Scientist: How does a small helical binder hold a surface that mixes small hydrophobic side chains, a few charges and the polar backbone of a strand? The target is a bacterial uracil-DNA glycosylase-like domain-containing protein, and the binder has 82 residues.

The target sequence is: MQIRGFPPIAAPDAEILILGSMPGIASLEAGQYYAHPRNAFWPIMCALFGACPDLSYPDRVRVLARRKVAVWDVLQLCQREGSLDAAIRGEVPNDFATFFAAHPNIRHIGLNGGKAAASFRKHAAQHQPASAEAVVLPSTSPAYASLNLEAKCALWRAALMA

The starting binder is: SSLGLTPKEEKEAEEILAEIVKIADNSKGIADKTLEEIFVKKLLLLKPRQSLFVYRKVMNHYSDSERITGTIHKAFLKVLAQ

A model of the two together, with the target as the first chain:
């Protein structure tokens, strides 16, 4: 099945970029980043930036933008069987050269899990600004259950807000 | 964007990082809990910003290893709790 990623959440003055590889099925169905109800992303965004789940999605997006947080994925297009990243084929990356030029204040790139990290190294790392540091973060996926929410929040805060 | 480490602080952190990498690469036969305790001891030799430098490097270097990334997460959480 061919999948198209979302446009970025990004104001021109963004300082933090958070990347996944591609939206999951629940996110595609909702048209919203990290829509699966058990995904830790929005609870973490609440803890770090105040983009809390009791806000509507558009209001959460506005809070992230005001906090200079951008959200995107590495891939613009791919073919995927089911929800597993290992089944991804026909990858077309997003244009990171243009993105980084339009967002010169990015200083931290948070890679949401190992699959986002692998995708970034393959398709985007050559465009990473010298002024920005990338860090692999524990995945927010509900499948990654070895750390509880408080632990994920602590690690995300330390890695992104130092 | 640097963590604001001095050259001396960065050199100290790189030395600890090299030790952690060597241990991780040779960690077959080491129990996960023992490996975690070793990582805690190494990270506690460093100042907080230095330990964050090492944590980020280990996460990036071992991004395809659930065992090593899981272990350094737990170790770094203990360091943060100090």
């Amino acid at each position: 099945m061919q999948i198209r990623g979302f446009p970025p959440i990004a104001a021109p003055d963004a300082e933090i970029l958070i990347l996944g590889s591609m939206p999951g099925i629940a996110s595609l169905e909702a048209g919203q980043y990290y829509a699966h109800p058990r995904n830790a992303f929005w609870p973490i965004m609440c803890a770090l930036f105040g983009a809390c789940p009791d806000l509507s999605y558009p209001d959460r997006v506005r809070v992230l933008a005001r906090r200079k947080v951008a959200v995107w994925d590495v891939l613009q297009l791919c073919q995927r069987e089911g929800s597993l990243d290992a089944a991804i084929r026909g990858e077309v990356p997003n244009d990171f050269a243009t993105f980084f030029a339009a967002h010169p204040n990015i200083r931290h790139i948070g890679l949401n899990g190992g699959k986002a990290a692998a995708s970034f190294r393959k398709h985007a790392a050559q465009h990473q600004p010298a002024s920005a540091e990338a860090v692999v973060l524990p995945s927010t996926s509900p499948a990654y259950a070895s750390l509880n929410l408080e632990a994920k929040c602590a690690l995300w805060r330390a890695a992104l807000m130092a | 964007s640097s963590l604001g480490l001095t050259p001396k602080e960065e050199k100290e952190a790189e030395e600890i990082l090299a030790e952690i990498v060597k241990i991780a690469d040779n960690s077959k036969g080491i129990a996960d809990k023992t490996l975690e305790e070793i990582f805690v001891k190494k990270l506690l030799l460093l100042k907080p910003r230095q330990s964050l430098f090492v944590y980020r490097k280990v996460m990036n270097h071992y991004s395809d290893s659930e065992r090593i990334t899981g272990t350094i997460h737990k170790a770094f959480l203990k360091v943060l709790a100090q």

Colleague: The binder presents its third and fourth helices to the target's strand around Val136 and helix around Leu155. All the structures and binding effects we discuss are predictions, not measurements.

Scientist: Would N60S with L80P tighten or loosen the grip on the target?

Colleague: Loosen it greatly, by prediction. Binder Asn60 hydrogen-bonds to the backbone of target Ala134 and Val136, and Leu80 rests on target Ala154. The variant has no reliable placement. Serine may be too short and proline may disrupt the fourth helix, but their effects cannot be separated.

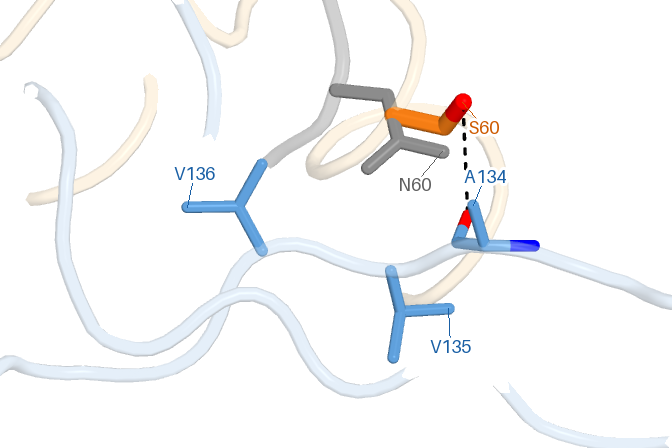
N60S is shown beside target Ala134, Val135 and Val136, with the old side chain gray, the new one orange and target residues blue. Only one of the repeated predictions is pictured each time, with dashes for its possible hydrogen bonds; a bond that most other predictions lack is treated as absent in the text.

Scientist: Does the L77R variant bind more poorly than the running best?

Colleague: Yes, predicted binding is far poorer. Binder Leu77 lies against target Ala151 and Leu155, and with arginine no convincing complex emerges. A long, charged side chain probably suits this nonpolar patch badly.

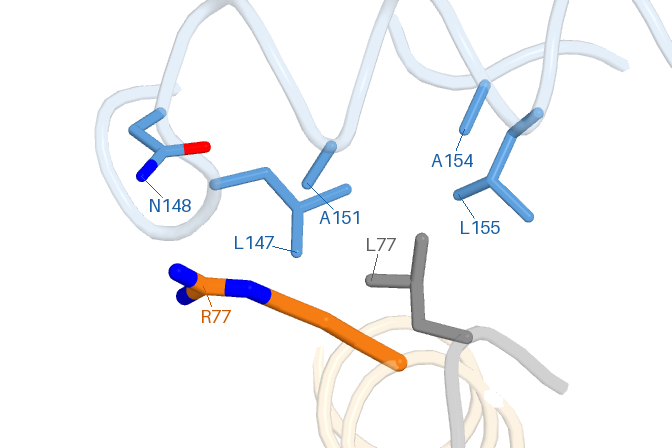
L77R is shown near target Ala151, Ala154 and Leu155.

Scientist: Is the variant with R56M and F76Y a stronger binder?

Colleague: Yes, stronger in the prediction, and it becomes the running best. Binder Arg56 forms a salt bridge with target Glu133 and a hydrogen bond to the Ala159 backbone. Methionine loses both but keeps the packing against target Val135. Binder Tyr76 only grazes target Leu155 and Ala158, where phenylalanine packs. These losses don't explain the gain, and neither swap can take sole credit.

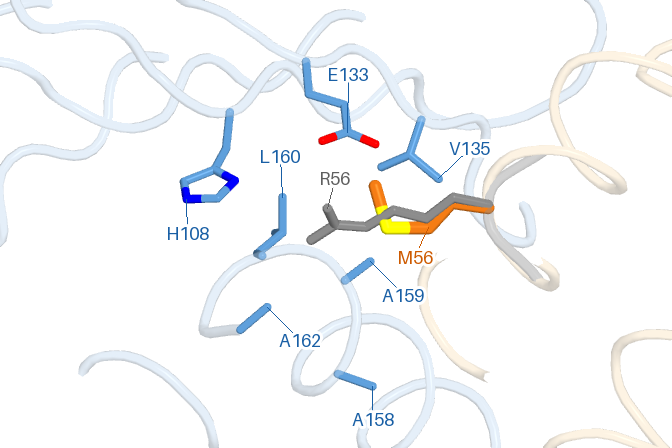
R56M is shown near target Glu133, Val135 and Ala159.

Scientist: Would S2I tighten or loosen the grip?

Colleague: Loosen it sharply, as modelled. Binder Ser2, in a loop, touches and hydrogen-bonds to target Glu133. Isoleucine contacts target Ala132 and Glu133 without that bond, and its greasy bulk may be unwelcome beside a carboxylate.

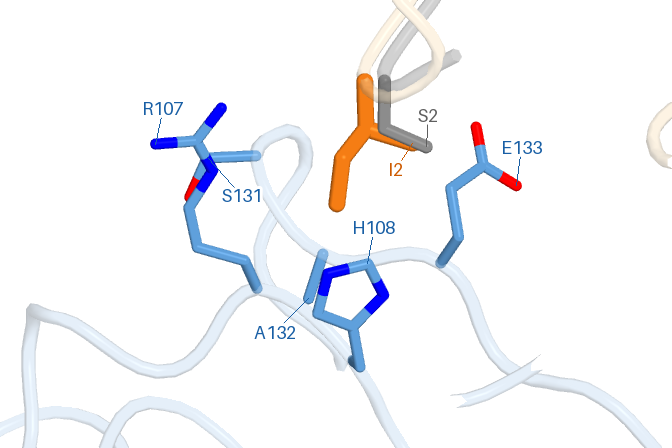
S2I is shown beside target Ala132 and Glu133.

Scientist: Is binding poorer with L52M and L80F together?

Colleague: Yes, it is expected to be much poorer. Binder Leu52 sits against target Ala158, while Leu80 now only brushes target Ala154 and Ala158. The variant cannot be placed with confidence. Longer or bulkier side chains may crowd the target helix, though either swap could be responsible.

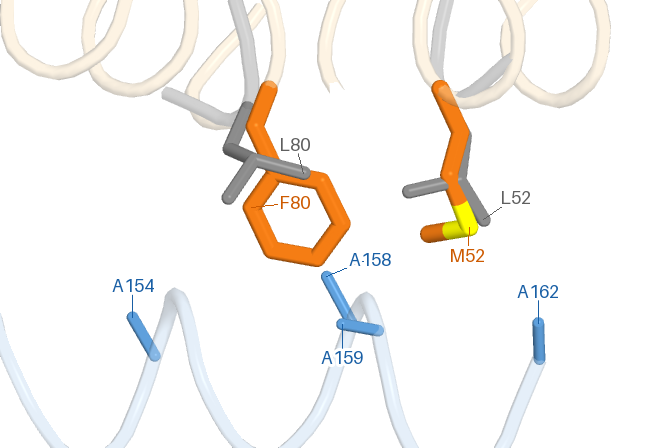
L52M and L80F are laid onto the earlier design's pose near target Ala154 and Ala158.

Scientist: Is the L77F variant stronger than the running best?

Colleague: No, it is computed to be far weaker. Leucine's fit against target Ala151 and Leu155 gives way to an uncertain arrangement. Since both arginine and phenylalanine fare badly, size and shape probably matter here, beyond being hydrophobic.

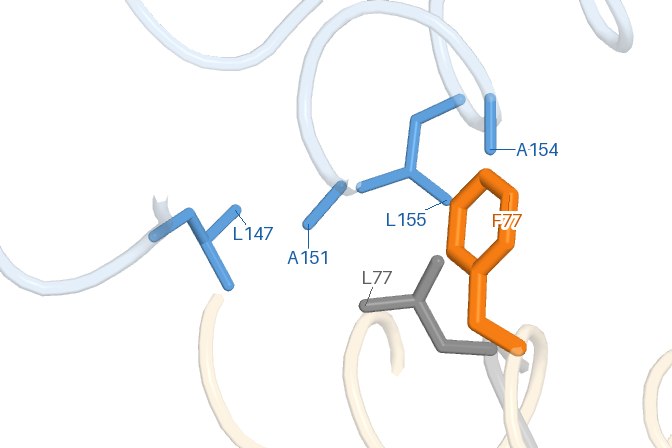
L77F is laid onto the earlier design's pose near target Ala151 and Leu155.

Scientist: Would S2A with N60Q tighten or loosen the grip?

Colleague: Loosen it greatly, the prediction says, leaving no dependable complex to inspect. Alanine cannot make serine's hydrogen bond to target Glu133. Glutamine keeps asparagine's amide, but its extra carbon may misalign that group with the backbone of target Ala134 and Val136. Either could contribute.

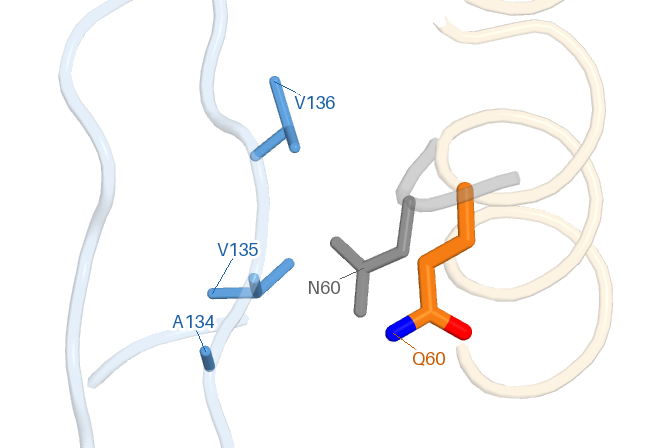
N60Q is shown beside target Ala134, Val135 and Val136.

Scientist: In your opinion, does L52F weaken binding?

Colleague: Yes, the predicted loss is large. Leucine contacts target Ala158, and phenylalanine reaches Ala159 as well. Added contact doesn't explain a loss, though the rigid ring may be hard to accommodate against this helix.

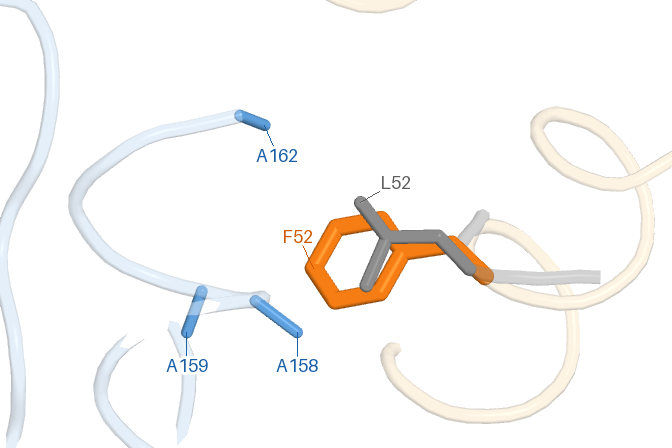
L52F is shown near target Ala158, Ala159 and Ala162.

Scientist: Is the G70L variant a stronger binder?

Colleague: Yes, it is modelled as stronger, and the swap carries forward. Binder Gly70, in the fourth helix, makes no lasting contact, whereas leucine settles against target loop residues Ser146 and Leu147. It probably covers unused surface, and leucine also favors a helix more than glycine does.

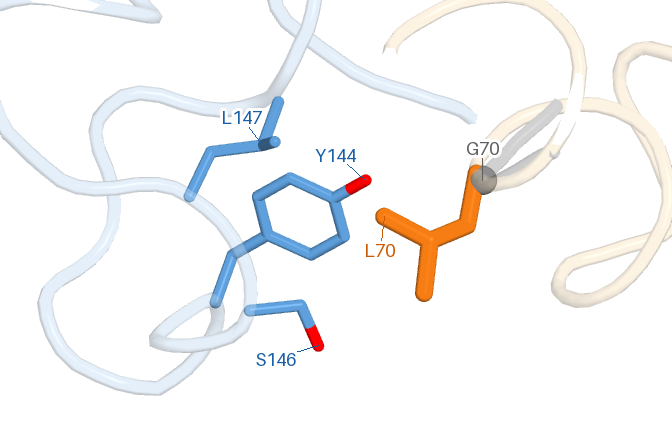
G70L is shown near target Tyr144, Ser146 and Leu147.

Scientist: Would N60V tighten or loosen the grip?

Colleague: Loosen it, by prediction. Asparagine's amide bonds to the backbone of target Ala134 and Val136, while valine has no polar side-chain group and merely skims them. This single swap suggests that those hydrogen bonds matter.

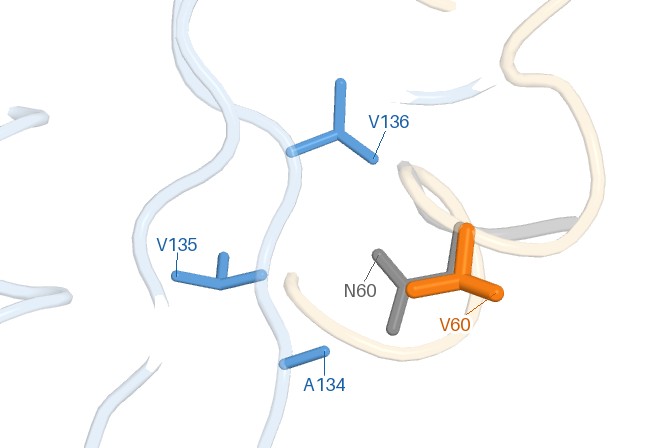
N60V is shown beside target Ala134, Val135 and Val136.

Scientist: Does L70I bind more poorly than the running best?

Colleague: Yes, far more poorly, as computed. Isoleucine keeps leucine's contact with target Ser146 but loses Leu147. The two are isomers, but isoleucine branches nearer the backbone, which probably changes where its carbons can reach.

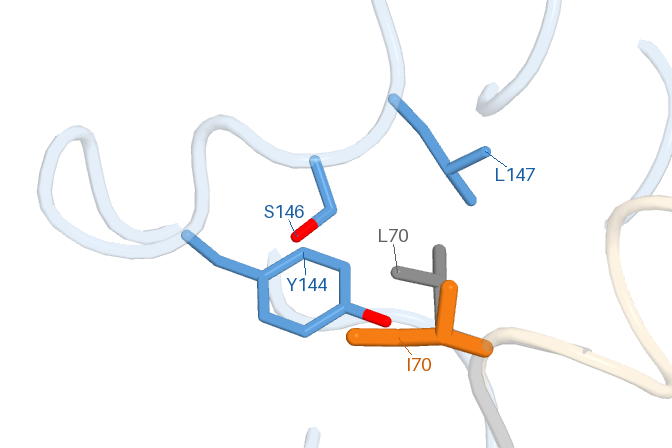
L70I is shown near target Tyr144, Ser146 and Leu147.

Scientist: Is the H73S variant a stronger binder?

Colleague: Yes, it is predicted to be stronger and becomes the running best. Binder His73 presses on target Pro138, Leu147 and Leu155, which serine hardly reaches. However, binder Met59 gains contacts with target Leu137 and Pro138. Removing the polar ring may let methionine settle onto this nonpolar surface.

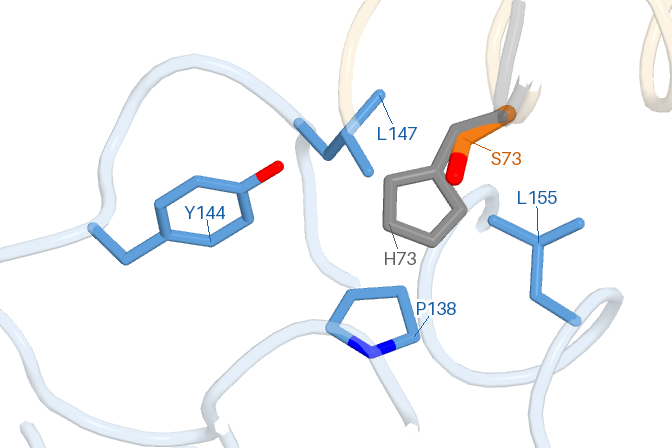
H73S is shown near target Pro138, Leu147 and Leu155.

Scientist: Would S2D with L80R tighten or loosen the grip?

Colleague: Neither, likely: predicted binding is similar, so neither swap is kept. Aspartate loses serine's hydrogen bond and only grazes target Glu133. Arginine, like leucine, brushes target Ala154, and adds a light touch on Ala158. Unless the swaps offset each other, that bond is dispensable, so its loss alone probably doesn't explain S2I.

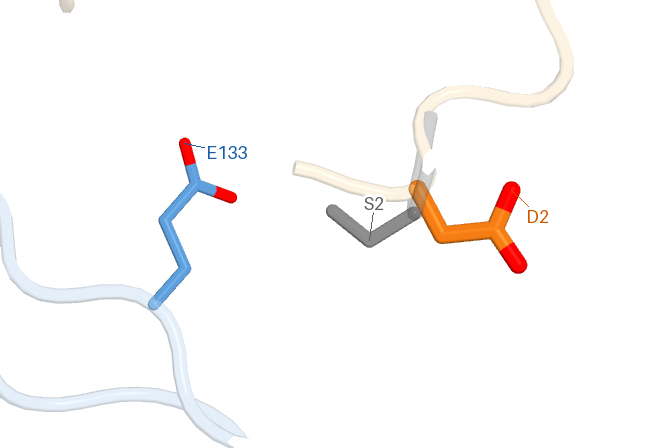
S2D is shown beside target Glu133.

Scientist: Is binding poorer with K74R?

Colleague: No, it is expected to be comparable, and the running best stands. Binder Lys74 lightly touches target Ser146 and Leu147, while arginine hydrogen-bonds to the Ser146 backbone. That bond may do little more than replace one with water.

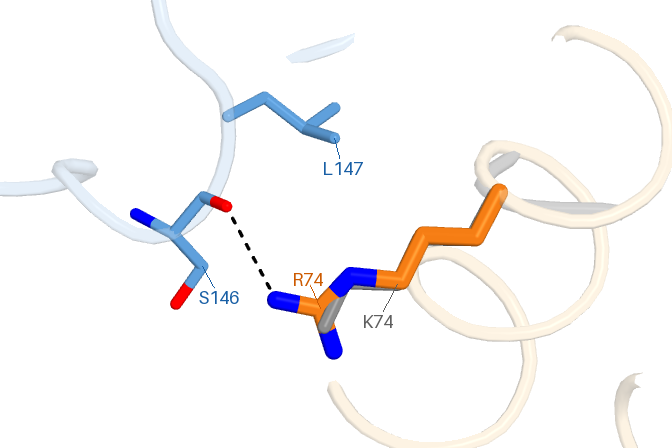
K74R is shown beside target Ser146 and Leu147.

Scientist: Is the variant with M56R and V79Y stronger?

Colleague: No, weaker in the prediction. Arginine keeps the contact with target Val135 and restores the Glu133 salt bridge and Ala159 backbone bond. Binder position 79 has no persistent target contact with either residue. The cost of stripping water from arginine might outweigh its bonds, which would fit the earlier R56M result, but both comparisons include a second swap.

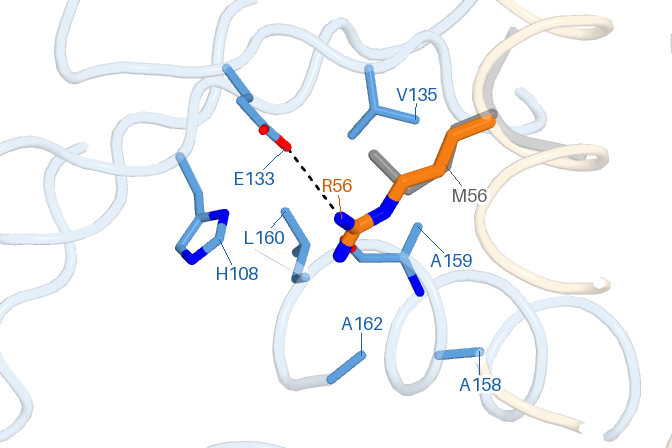
M56R is shown near target Glu133, Val135 and Ala159.

Scientist: Would M59A tighten or loosen the grip?

Colleague: Loosen it, as modelled. Binder Met59 spans target Val136, Leu137 and Pro138, while alanine scarcely reaches Val136. Binder Met56 picks up target Ala159, apparently too little to replace that hydrophobic cover.

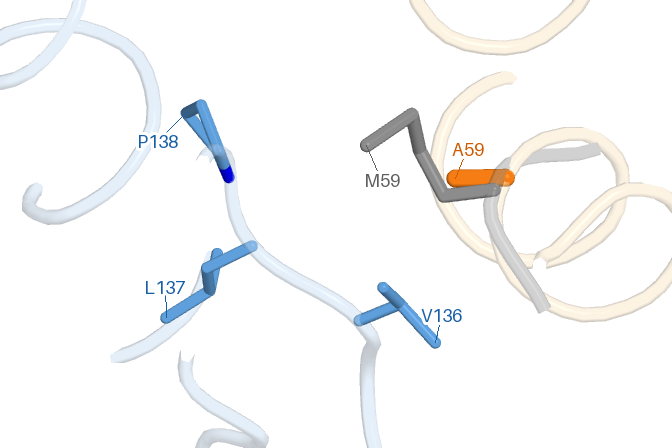
M59A is shown beside target Val136, Leu137 and Pro138.

Scientist: Does G29A bind more poorly than the running best?

Colleague: No, computed binding is comparable, and the swap is not kept. Neither glycine nor alanine in this binder loop steadily contacts the target.

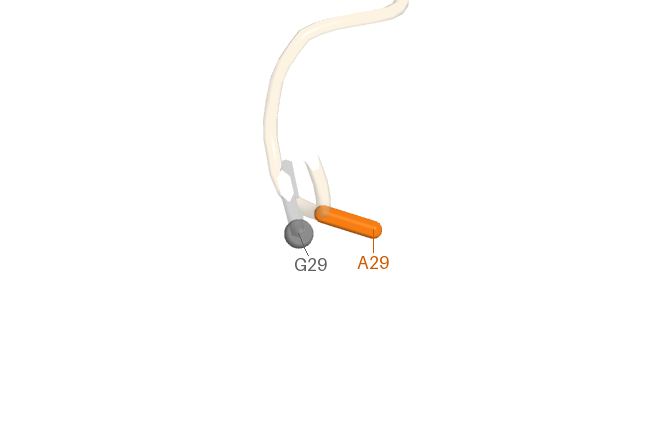
G29A is shown with no target residue close enough to be drawn.

Scientist: Which design is best overall?

Colleague: The one carrying R56M, G70L, H73S and F76Y. It is predicted to bind far better than the start, with a confidently modelled interface.

Its sequence is: SSLGLTPKEEKEAEEILAEIVKIADNSKGIADKTLEEIFVKKLLLLKPRQSLFVYMKVMNHYSDSERITLTISKAYLKVLAQ

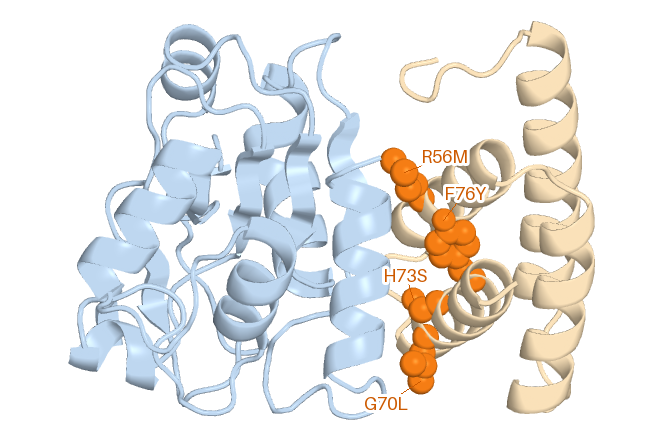
The whole final complex shows the target in pale blue and the binder in pale orange, with the side chains from R56M, G70L, H73S and F76Y as orange spheres.

Scientist: What does this target want from a binder?

Colleague: The predictions favor well-fitted hydrophobic side chains around a polar anchor. Binder Asn60 supplies a short amide for the target strand's backbone, and flexible Met59 covers target Val136 through Pro138, apparently helped by a small serine at binder position 73. Leucine is favored at binder positions 52, 70 and 77, facing target Ala158, Leu147 and Leu155 respectively.

Binder Met56 on target Val135 and binder Tyr76 on target Leu155 are supported as a pair. Binder Tyr55, Ser63 and Glu66 also meet target Leu155, Arg121 and Tyr144 respectively, but no variant tests them.

The predictions argue against phenylalanine at binder position 52 or 77, arginine at 77, isoleucine at 2 or 70, trimming Met59 to alanine, and replacing Asn60. They tend to reward side-chain fit more than simply adding contacts or hydrogen bonds.